# Mutating an antibody Fv against a DUF1488 family protein

A tryptophan on a helix is the most distinctive residue of this site on the target, a DUF1488 family protein from Gammaproteobacteria. Its indole offers both a broad nonpolar face and an NH that can donate a hydrogen bond. The rest of the site combines hydrophobic helical residues with strands bearing aromatic, aliphatic, polar and charged side chains.

Target sequence: MSVQTQCVMRKYDVVGTMFYAFNNHKHQELFSETISATSHDEAEDHYRELVAEQCEMRSLELDRIELKFVIDLDAAESGESWEKVFGVDEAAH

Starting antibody Fv: VH: EVQLVQSGAEVKKPGSSVKVSCKASGGTAKYYFISWVRQAPGQGLEWMGAILPVVRPYNYAQKFQGRVTITADESTSTAYMELSSLRSEDTAVYYCARDNIVHTALEYWGQGTLVTVSS VL: NFMLTQPHSVSESPGKTVTISCTRSSGSIDDYSIQWYQQRPGSAPTTVIYWDSKRASGVPDRFSGSIDSSSNSASLTISGLKTEDEADYYCQSFLINHLNIIFGGGTKLTVL

Predicted structure:
């Protein structure tokens, strides 16, 4: 039995910093993408795949990703709460 | 280079409101937060709240809920902080500060705006 | 009774080393980044350390930051103290929601 939910594709801006090595030097680089997804978590997963593709294409040795924001652009445009826009737990106030 | 320029000093009566502006110039980042931080004479730094101007979500420290309003006008690159029901304890220097999205630090600070609440 | 607790003041002689502590009272210090700011009288704060241990641009390598998970605290260490290091120092972190910024109470460093 499945619970049917409305799986609406929403637009997310995902912003993070890639930390990587290239030609024996360490770098940090802001990398952001607009991603269509059904949730903040799905948008983050897709973003990490895009980072992996970037590193492969550019021959970068990725150390880590520092994720800054996952912004639900549709929620932001609708004037929803900061917790809903960034997908954080409202009970943590 | 990012620069934040704030409105000038103000003297206010108890029970009134004050609205401080913070005009940003420079920089190319699409997303950045503008925080408001105050510092009473001889005291420490106190975060009041923040706004993400491009998409306008805001968040306030619990202490200031109900008294503070933070807004932004993207067309003029200006953020505003309004504090209502002023008391003498609200006498402070009010700073706007912008995060460095790469480093998660408040890297750029305005010059500060002295607000004096006198009876 | 503050979320981030710093000593009110510390003092030390030129050339010596000082350490300023910042202890988190709720939540793990390992879950939130720690920033350090320097503020000289009459000026806005400036960033010294971000992300626990990274020096901001232009900050001398005699400034260092560290985390001690066992005491749930962060430290700013300044070696080779100079008179220009005399200032107020604030640690900064986040509430559990990762959105609200919190500051420590500040530490006045005197270089004698």
């Amino acid at each position: 039995m499945s619970v049917q939910t409305q799986c609406v594709m929403r637009k997310y801006d995902v912003v993070g910093t890639m930390f990587y090595a290239f030609n024996n030097h360490k770098h940090q680089e802001l990398f952001s993408e607009t991603i269509s997804a059904t949730s903040h978590d799905e948008a983050e997963d897709h973003y990490r795949e895009l980072v992996a593709e970037q590193c492969e294409m550019r021959s970068l040795e990725l150390d880590r990703i520092e994720l800054k924001f996952v912004i639900d652009l549709d929620a932001a445009e609708s004037g929803e709460s900061w917790e809903k826009v960034f997908g954080v737990d409202e009970a943590a106030h | 280079e990012v620069q934040l320029v704030q409105s000038g000093a103000e003297v206010k009566k108890p029970g009134s409101s004050v609205k401080v502006s913070c005009k940003a110039s420079g920089g190319t980042a699409k997303y950045y937060f503008i925080s408001w931080v105050r510092q009473a004479p001889g005291q420490g730094l106190e975060w009041m709240g923040a706004i993400l101007p491009v998409v306008r979500p805001y968040n306030y420290a619990q202490k200031f809920q109900g008294r503070v309003t933070i807004t932004a006008d993207e067309s003029t690159s200006t953020a505003y902080m309004e504090l209502s029901s002023l008391r003498s304890e609200d006498t402070a220097v009010y700073y706007c500060a912008r995060d460095n999205i790469v480093h998660t630090a408040l890297e750029y600070w305005g010059q500060g705006t002295l607000v004096t609440v006198s009876s | 009774n503050f979320m981030l607790t710093q000593p009110h003041s510390v003092s030390e002689s030129p050339g010596k080393t000082v350490t300023i502590s910042c202890t988190r009272s709720s939540g793990s210090i390992d879950d939130y980044s720690i920033q350090w700011y320097q503020q000289r009288p009459g000026s806005a704060p400036t960033t010294v350390i971000y992300w626990d241990s990274k020096r901001a641009s232009g900050v001398p390598d005699r400034f260092s930051g560290s985390i001690d998970s066992s005491s749930n605290s962060a430290s700013l260490t300044i070696s080779g103290l100079k008179t220009e290091d005399e200032a107020d120092y604030y640690c900064q972190s986040f509430l559990i929601n990762h959105l609200n910024i919190i500051f420590g109470g500040g530490t006045k460093l005197t270089v004698l």

Every binding verdict comes from a predicted interface, so structures and outcomes alike are computed, not measured. Binder residues are labelled heavy or light and numbered sequentially along each chain. Each step mutates the parent sequence, meaning the best design so far, and is compared with it. The starting design has no reliably modelled position on the target.

## 1. Heavy Phe33 to Pro and heavy Asn59 to Val

The predicted verdict on heavy Phe33 to Pro with heavy Asn59 to Val is an impaired binder. Proline removes an aromatic ring and constrains the CDR-H1 backbone, while valine removes an amide from CDR-H2. Neither design docks convincingly, and the two effects cannot be separated. Both mutations are dropped.

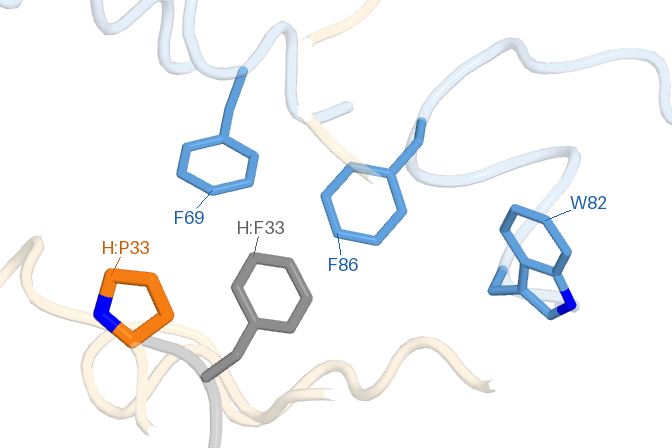
Heavy Phe33 to Pro, with the old side chain gray, the new one orange, and target Phe69, Trp82 and Phe86 blue. Throughout, dashed lines are the polar contacts of just the one model drawn; the text follows the consensus of the predictions, so the two can differ.

## 2. Light Lys54 to Asp

The complex bearing light Lys54 to Asp is predicted to be about as tight as the parent's. This reverses a charge in CDR-L2, but the binder's placement stays uncertain, leaving no contacts to interpret. The parent sequence stands.

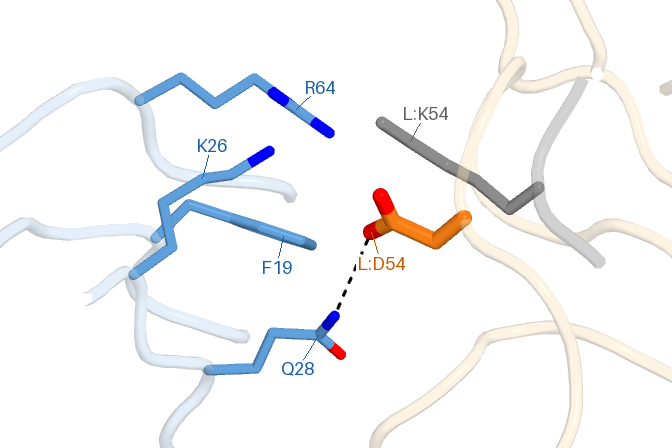
Light Lys54 to Asp, with target Phe19, Lys26, Gln28 and Arg64.

## 3. Heavy Tyr58 to Phe

Heavy Tyr58 to Phe has essentially no effect on predicted binding. This CDR-H2 residue keeps its ring and loses its hydroxyl, and neither version settles into a dependable orientation. Tyrosine stays.

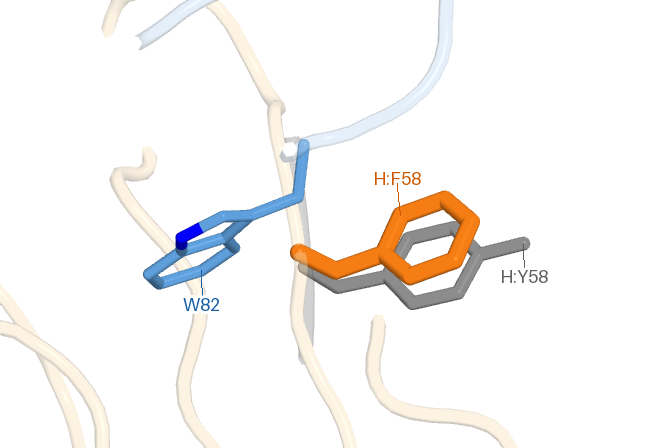
Heavy Tyr58 to Phe, with target Trp82.

## 4. Heavy Phe33 to Ile and heavy Tyr58 to Trp

With heavy Phe33 to Ile and heavy Tyr58 to Trp in place, the target is predicted to be engaged about as well as by the parent. CDR-H1 trades a ring for a branched aliphatic group, and CDR-H2 gains a larger aromatic. The binding geometry remains unresolved, and neither mutation is kept.

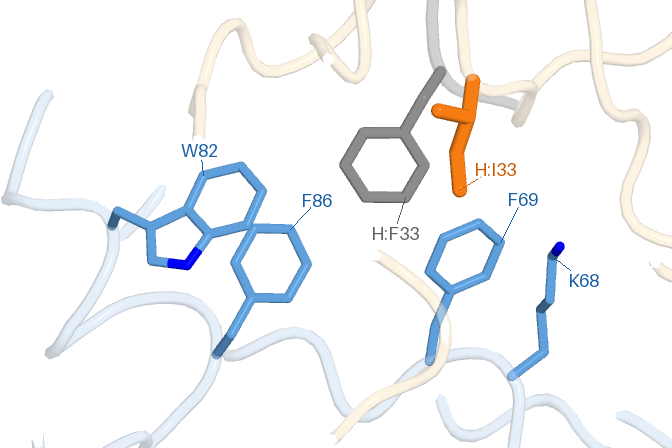
Heavy Phe33 to Ile, with target Lys68, Phe69, Trp82 and Phe86.

## 5. Heavy Asn59 to Leu

Heavy Asn59 to Leu gives a binder computed to be equivalent. Leucine is close to asparagine in size, but its side chain cannot form hydrogen bonds. This more hydrophobic CDR-H2 still yields no trustworthy model of the complex, so the parent continues.

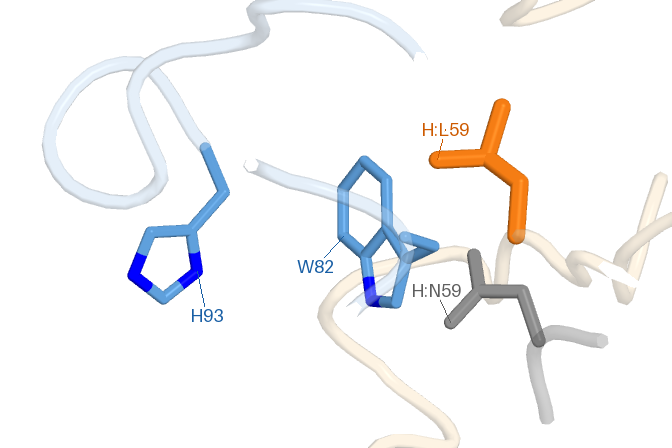
Heavy Asn59 to Leu, with target Trp82 and His93.

## 6. Heavy Lys30 to Arg

The complex carrying heavy Lys30 to Arg is expected to be about as tight as before. The positive charge is preserved, now spread over a guanidinium group. Contacts cannot be assigned for either residue, and lysine remains.

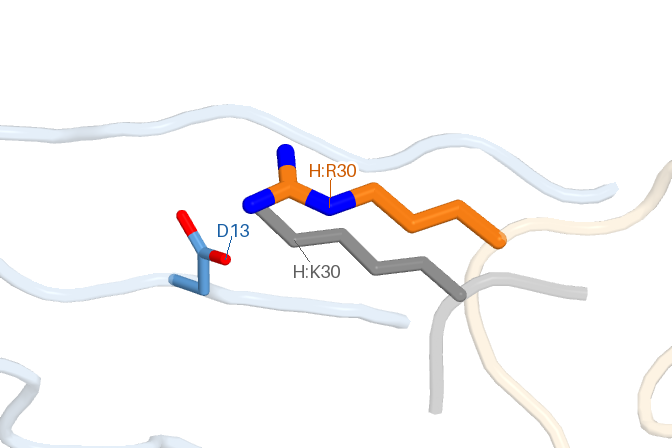
Heavy Lys30 to Arg, with target Asp13.

## 7. Heavy Tyr58 to Leu

Heavy Tyr58 to Leu is neutral for predicted binding and is not kept. Removing the aromatic ring matters as little as removing its hydroxyl. Because the binder still lacks a clear placement, this says little about what a formed interface would tolerate.

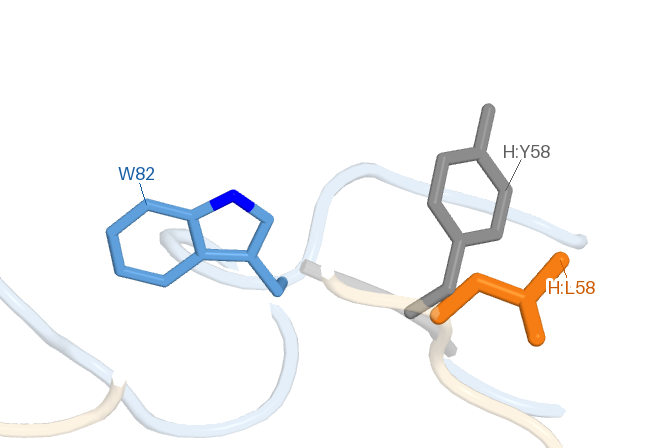
Heavy Tyr58 to Leu, with target Trp82.

## 8. Heavy Tyr31 to Met and light Trp51 to Asn

With heavy Tyr31 to Met and light Trp51 to Asn, modelled engagement is worse than the parent's. CDR-H1 and CDR-L2 each lose an aromatic ring. Lost packing surface is a plausible cause, but there are no reliable contacts to check, and neither mutation can be singled out here. Both are discarded.

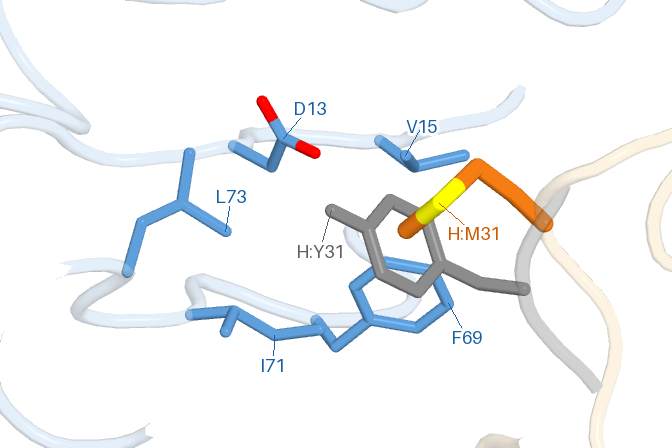
Heavy Tyr31 to Met, with target Asp13, Val15, Phe69 and Ile71.

## 9. Heavy Thr104 to Asp

The predicted verdict on heavy Thr104 to Asp is an improved binder. The previously uncertain complex now takes a defined arrangement, in which this CDR-H3 aspartate forms a salt bridge with target Lys68. It also lies near the like charge of target Glu66. A reasonable inference is that a polar link to the lysine helps locate the loop and outweighs any repulsion. This variant becomes the parent sequence.

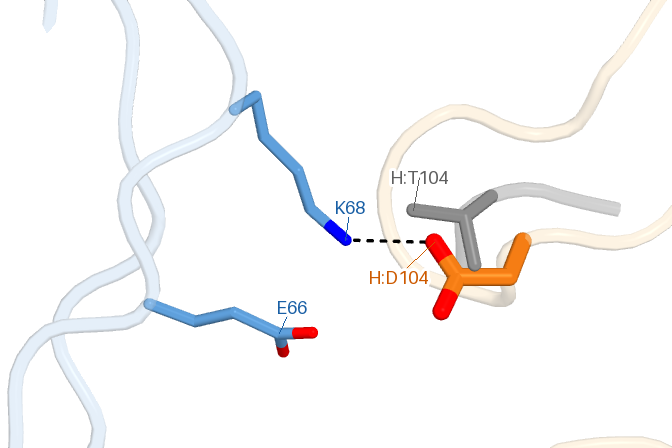
Heavy Thr104 to Asp, with target Glu66 and Lys68.

## 10. Heavy Ile101 to Val

The complex bearing heavy Ile101 to Val is predicted to be about as tight as the parent's. In CDR-H3, isoleucine rests against target Leu30 and Phe69 and makes a backbone hydrogen bond to target Lys68. Valine, a carbon smaller, retains only the Leu30 contact. The contacts do not explain why these losses cost so little. The parent is unchanged.

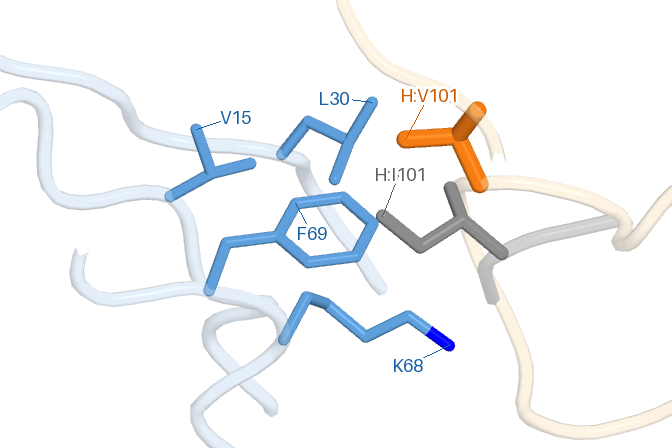
Heavy Ile101 to Val, with target Val15, Leu30, Lys68 and Phe69.

## 11. Heavy Tyr31 to Met

Heavy Tyr31 to Met, now made alone, is strongly unfavorable for predicted binding. The CDR-H1 tyrosine hydrogen-bonds to target Asp13 and lies against both that residue and target Ile71. With methionine, the binder loses its defined placement. A flexible thioether presumably cannot replace a rigid ring tipped with a hydrogen-bond donor. Tyrosine stays.

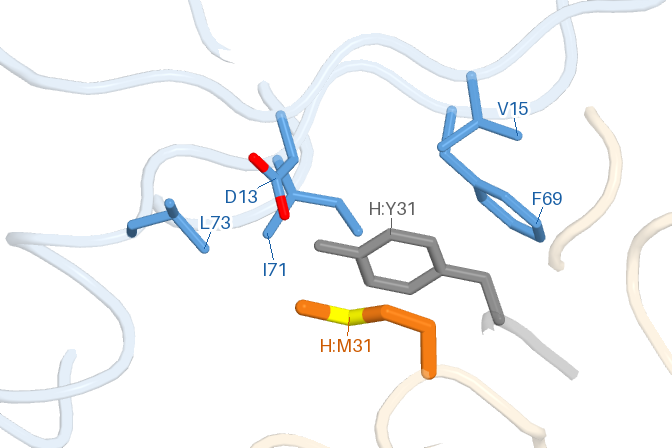
Heavy Tyr31 to Met, with target Asp13, Val15, Phe69, Ile71 and Leu73.

## 12. Heavy Asn100 to Asp and heavy Ile101 to Val

With heavy Asn100 to Asp and heavy Ile101 to Val, the target is predicted to be engaged better than by the parent. Neither residue at heavy position 100 contacts the target persistently. At heavy position 101, packing shifts from target Leu30 and Phe69 to Lys68 and Phe69, and the backbone hydrogen bond to Lys68 drops out. Elsewhere, light His98 gains a hydrogen bond to the backbone of target Leu67, while heavy Val102 leaves target Leu30.

Valine alone is neutral on this same parent, which points to the aspartate, either by itself or together with valine. It may act indirectly by adjusting CDR-H3. Both mutations enter the parent sequence.

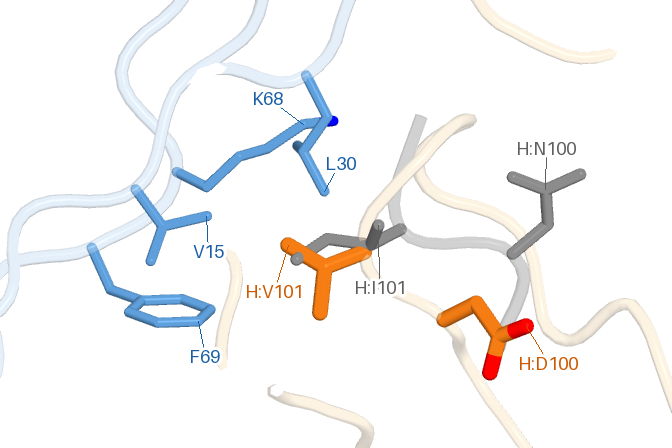
Heavy Ile101 to Val and heavy Asn100 to Asp, with target Val15, Leu30, Lys68 and Phe69.

## 13. Heavy Tyr58 to Ala

Heavy Tyr58 to Ala yields a binder predicted to be equivalent. Either side chain only grazes target Trp82, which probably explains why the ring is dispensable. Nearby packing is redistributed: heavy Val55 gains target Val85, heavy Pro57 gains target Ser81, and heavy Phe33 and Pro57 both lose target Phe86. The mutation is not carried forward.

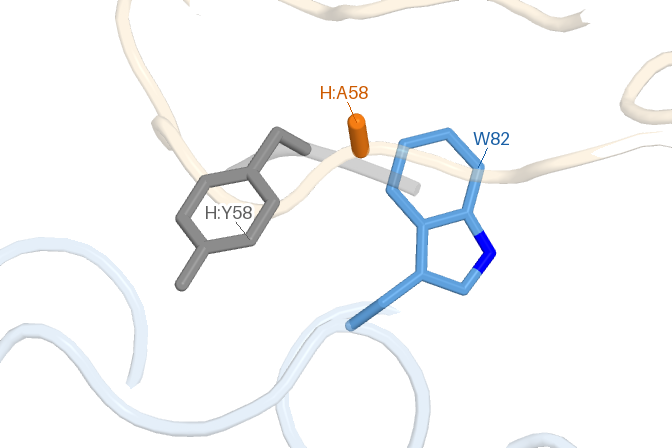
Heavy Tyr58 to Ala, with target Trp82.

## 14. Heavy Tyr31 to Asp

The complex carrying heavy Tyr31 to Asp is expected to be far looser than the parent's. Here the tyrosine hydrogen-bonds to target Asp13 and packs across target Asp13, Val15, Phe69 and Ile71. With aspartate, no dependable arrangement remains. A short carboxylate would probably cover this patch poorly and repel the target's aspartate. The parent stands.

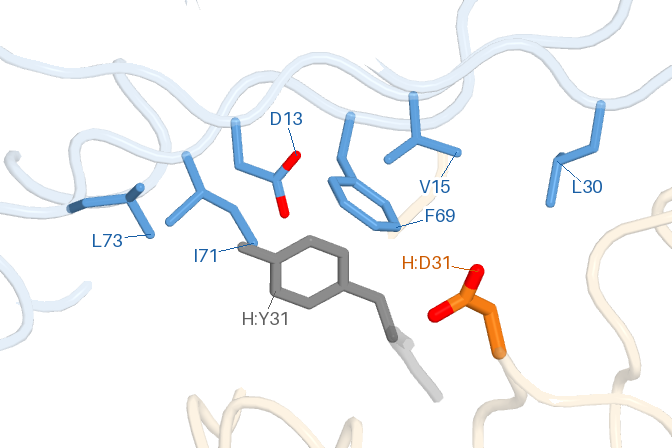
Heavy Tyr31 to Asp, with target Asp13, Val15, Leu30, Phe69 and Ile71.

## 15. Heavy Asp104 to Ser

Heavy Asp104 to Ser has no appreciable effect on computed binding. Serine gives up the salt bridge to target Lys68, but it removes the like charge beside target Glu66 and hydrogen-bonds to both residues. These changes plausibly balance, so a negative charge appears optional. The contacts do not explain why threonine, also an alcohol, fares worse than aspartate, although that comparison uses an earlier parent. Aspartate is retained.

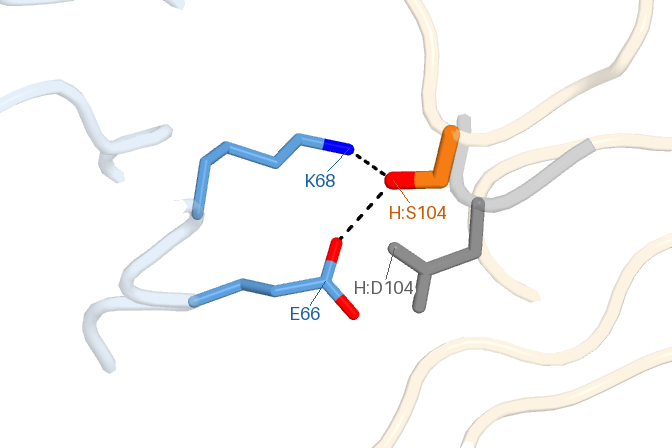
Heavy Asp104 to Ser, with target Glu66 and Lys68.

## 16. Heavy Tyr31 to Asn

With heavy Tyr31 to Asn, predicted engagement is far worse than the parent's. Tyrosine's hydrogen bond to target Asp13 and its surrounding packing give way to an unresolved complex. Asparagine is neutral and can donate hydrogen bonds, so charge repulsion cannot explain all the losses at this position. Methionine, aspartate and asparagine all lack tyrosine's ring and far-reaching hydroxyl, the likely common cause. Tyrosine remains.

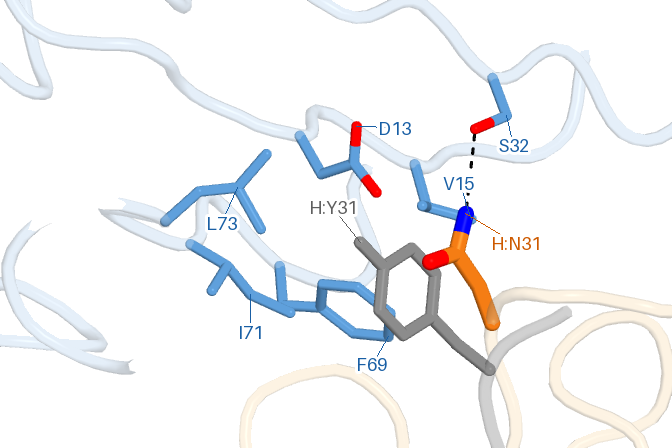
Heavy Tyr31 to Asn, with target Asp13, Val15, Ser32, Phe69 and Ile71.

## 17. Heavy Leu52 to Phe

The computed verdict on heavy Leu52 to Phe is an impaired binder. Both side chains at this CDR-H2 position sit against target Ile71 and Phe86, but the mutation costs heavy Phe33 its packing with target Trp82 and Phe86. Meanwhile, light Asp30 gains a backbone hydrogen bond to target Arg64, and light Tyr32 meets target Glu66. The bulkier ring may shift the binder away from the helical aromatics, with too little compensation elsewhere. Leucine stays.

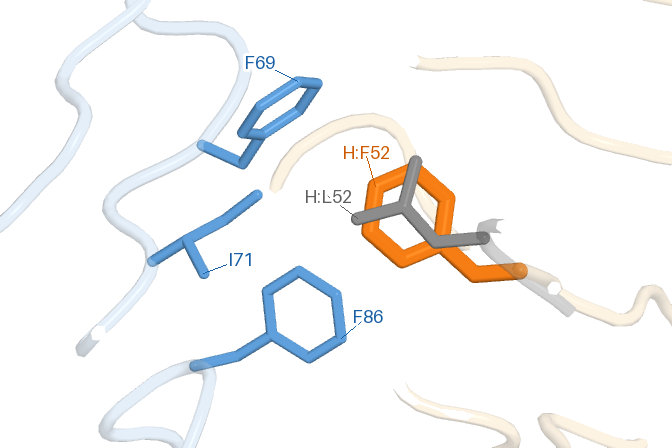
Heavy Leu52 to Phe, with target Phe69, Ile71 and Phe86.

## 18. Heavy Pro57 to Thr

The complex bearing heavy Pro57 to Thr is predicted to be far tighter than the parent's. In CDR-H2, proline touches target Trp82, Val85 and Phe86, whereas threonine keeps only Trp82 and Val85. The gains lie elsewhere: heavy Asn59 hydrogen-bonds to target Trp82, light Ile96 packs against the same tryptophan, and heavy Val55 reaches target Ile71. In exchange, heavy Tyr31 leaves target Ile71, heavy Phe33 leaves target Trp82, and light His98 loses its bond to the backbone of target Leu67.

Releasing proline's backbone constraint may let the loop settle better against the helix, though the contacts alone do not account for the size of the gain. Threonine is carried forward.

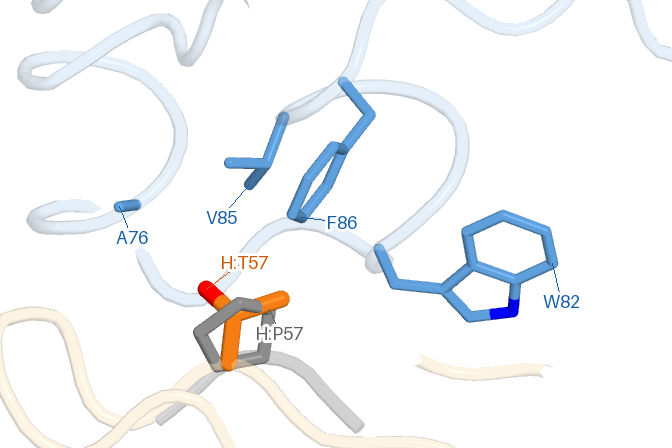
Heavy Pro57 to Thr, with target Ala76, Trp82, Val85 and Phe86.

## The resulting design

The best design overall carries heavy Pro57 to Thr, heavy Asn100 to Asp, heavy Ile101 to Val and heavy Thr104 to Asp, with the light chain unchanged. Its predicted binding is far better than that of the start, and its interface is modelled with confidence.

Final sequence: VH: EVQLVQSGAEVKKPGSSVKVSCKASGGTAKYYFISWVRQAPGQGLEWMGAILPVVRTYNYAQKFQGRVTITADESTSTAYMELSSLRSEDTAVYYCARDDVVHDALEYWGQGTLVTVSS VL: NFMLTQPHSVSESPGKTVTISCTRSSGSIDDYSIQWYQQRPGSAPTTVIYWDSKRASGVPDRFSGSIDSSSNSASLTISGLKTEDEADYYCQSFLINHLNIIFGGGTKLTVL

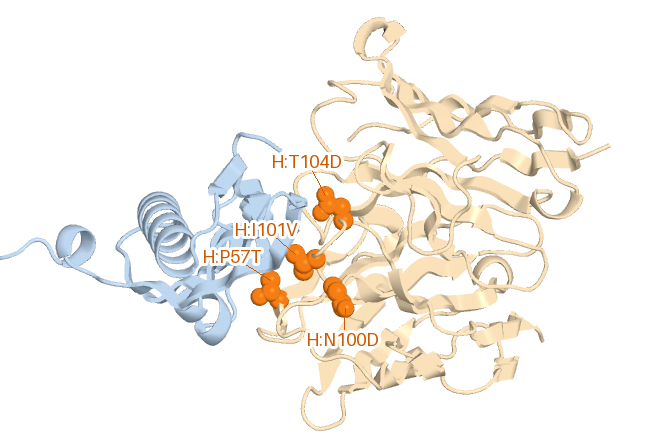
The whole final complex, with the target pale blue, the binder pale orange and the side chains that differ from the start as orange spheres.

## What this target wants from a binder

Along the target's strands, the predictions favor tyrosine at heavy position 31, hydrogen-bonding to target Asp13 and covering target Val15, Ser32 and Phe69. They favor a small polar partner for target Lys68 at heavy position 104, either aspartate or serine. Heavy position 101 suits a branched aliphatic residue, preferably valine paired with heavy Asp100. In the final model, that valine lies against target Lys68 and Phe69 and makes a backbone hydrogen bond to the lysine.

On the helical side, the predictions favor moderately sized side chains in CDR-H2: heavy Leu52 against target Ile71 and Phe86, and heavy Thr57 against target Trp82 and Val85.

Other preferences rest on the final model alone. Heavy Phe33 supplies a ring for target Phe69 and Phe86, and heavy Val55 a nonpolar contact for target Ile71 and Ala76. Heavy Asn59 hydrogen-bonds to target Trp82, while light Ile96, Asn97, Leu99 and Asn100 together cover target Trp82, Phe86 and Val88. Heavy His103 hydrogen-bonds to target Gln28, and light Trp51 rests against target Phe19 and Gln28.

Heavy position 58 appears permissive. The predictions disfavor phenylalanine at heavy position 52, proline at heavy position 57 and, most consistently, methionine, aspartate or asparagine in place of heavy Tyr31.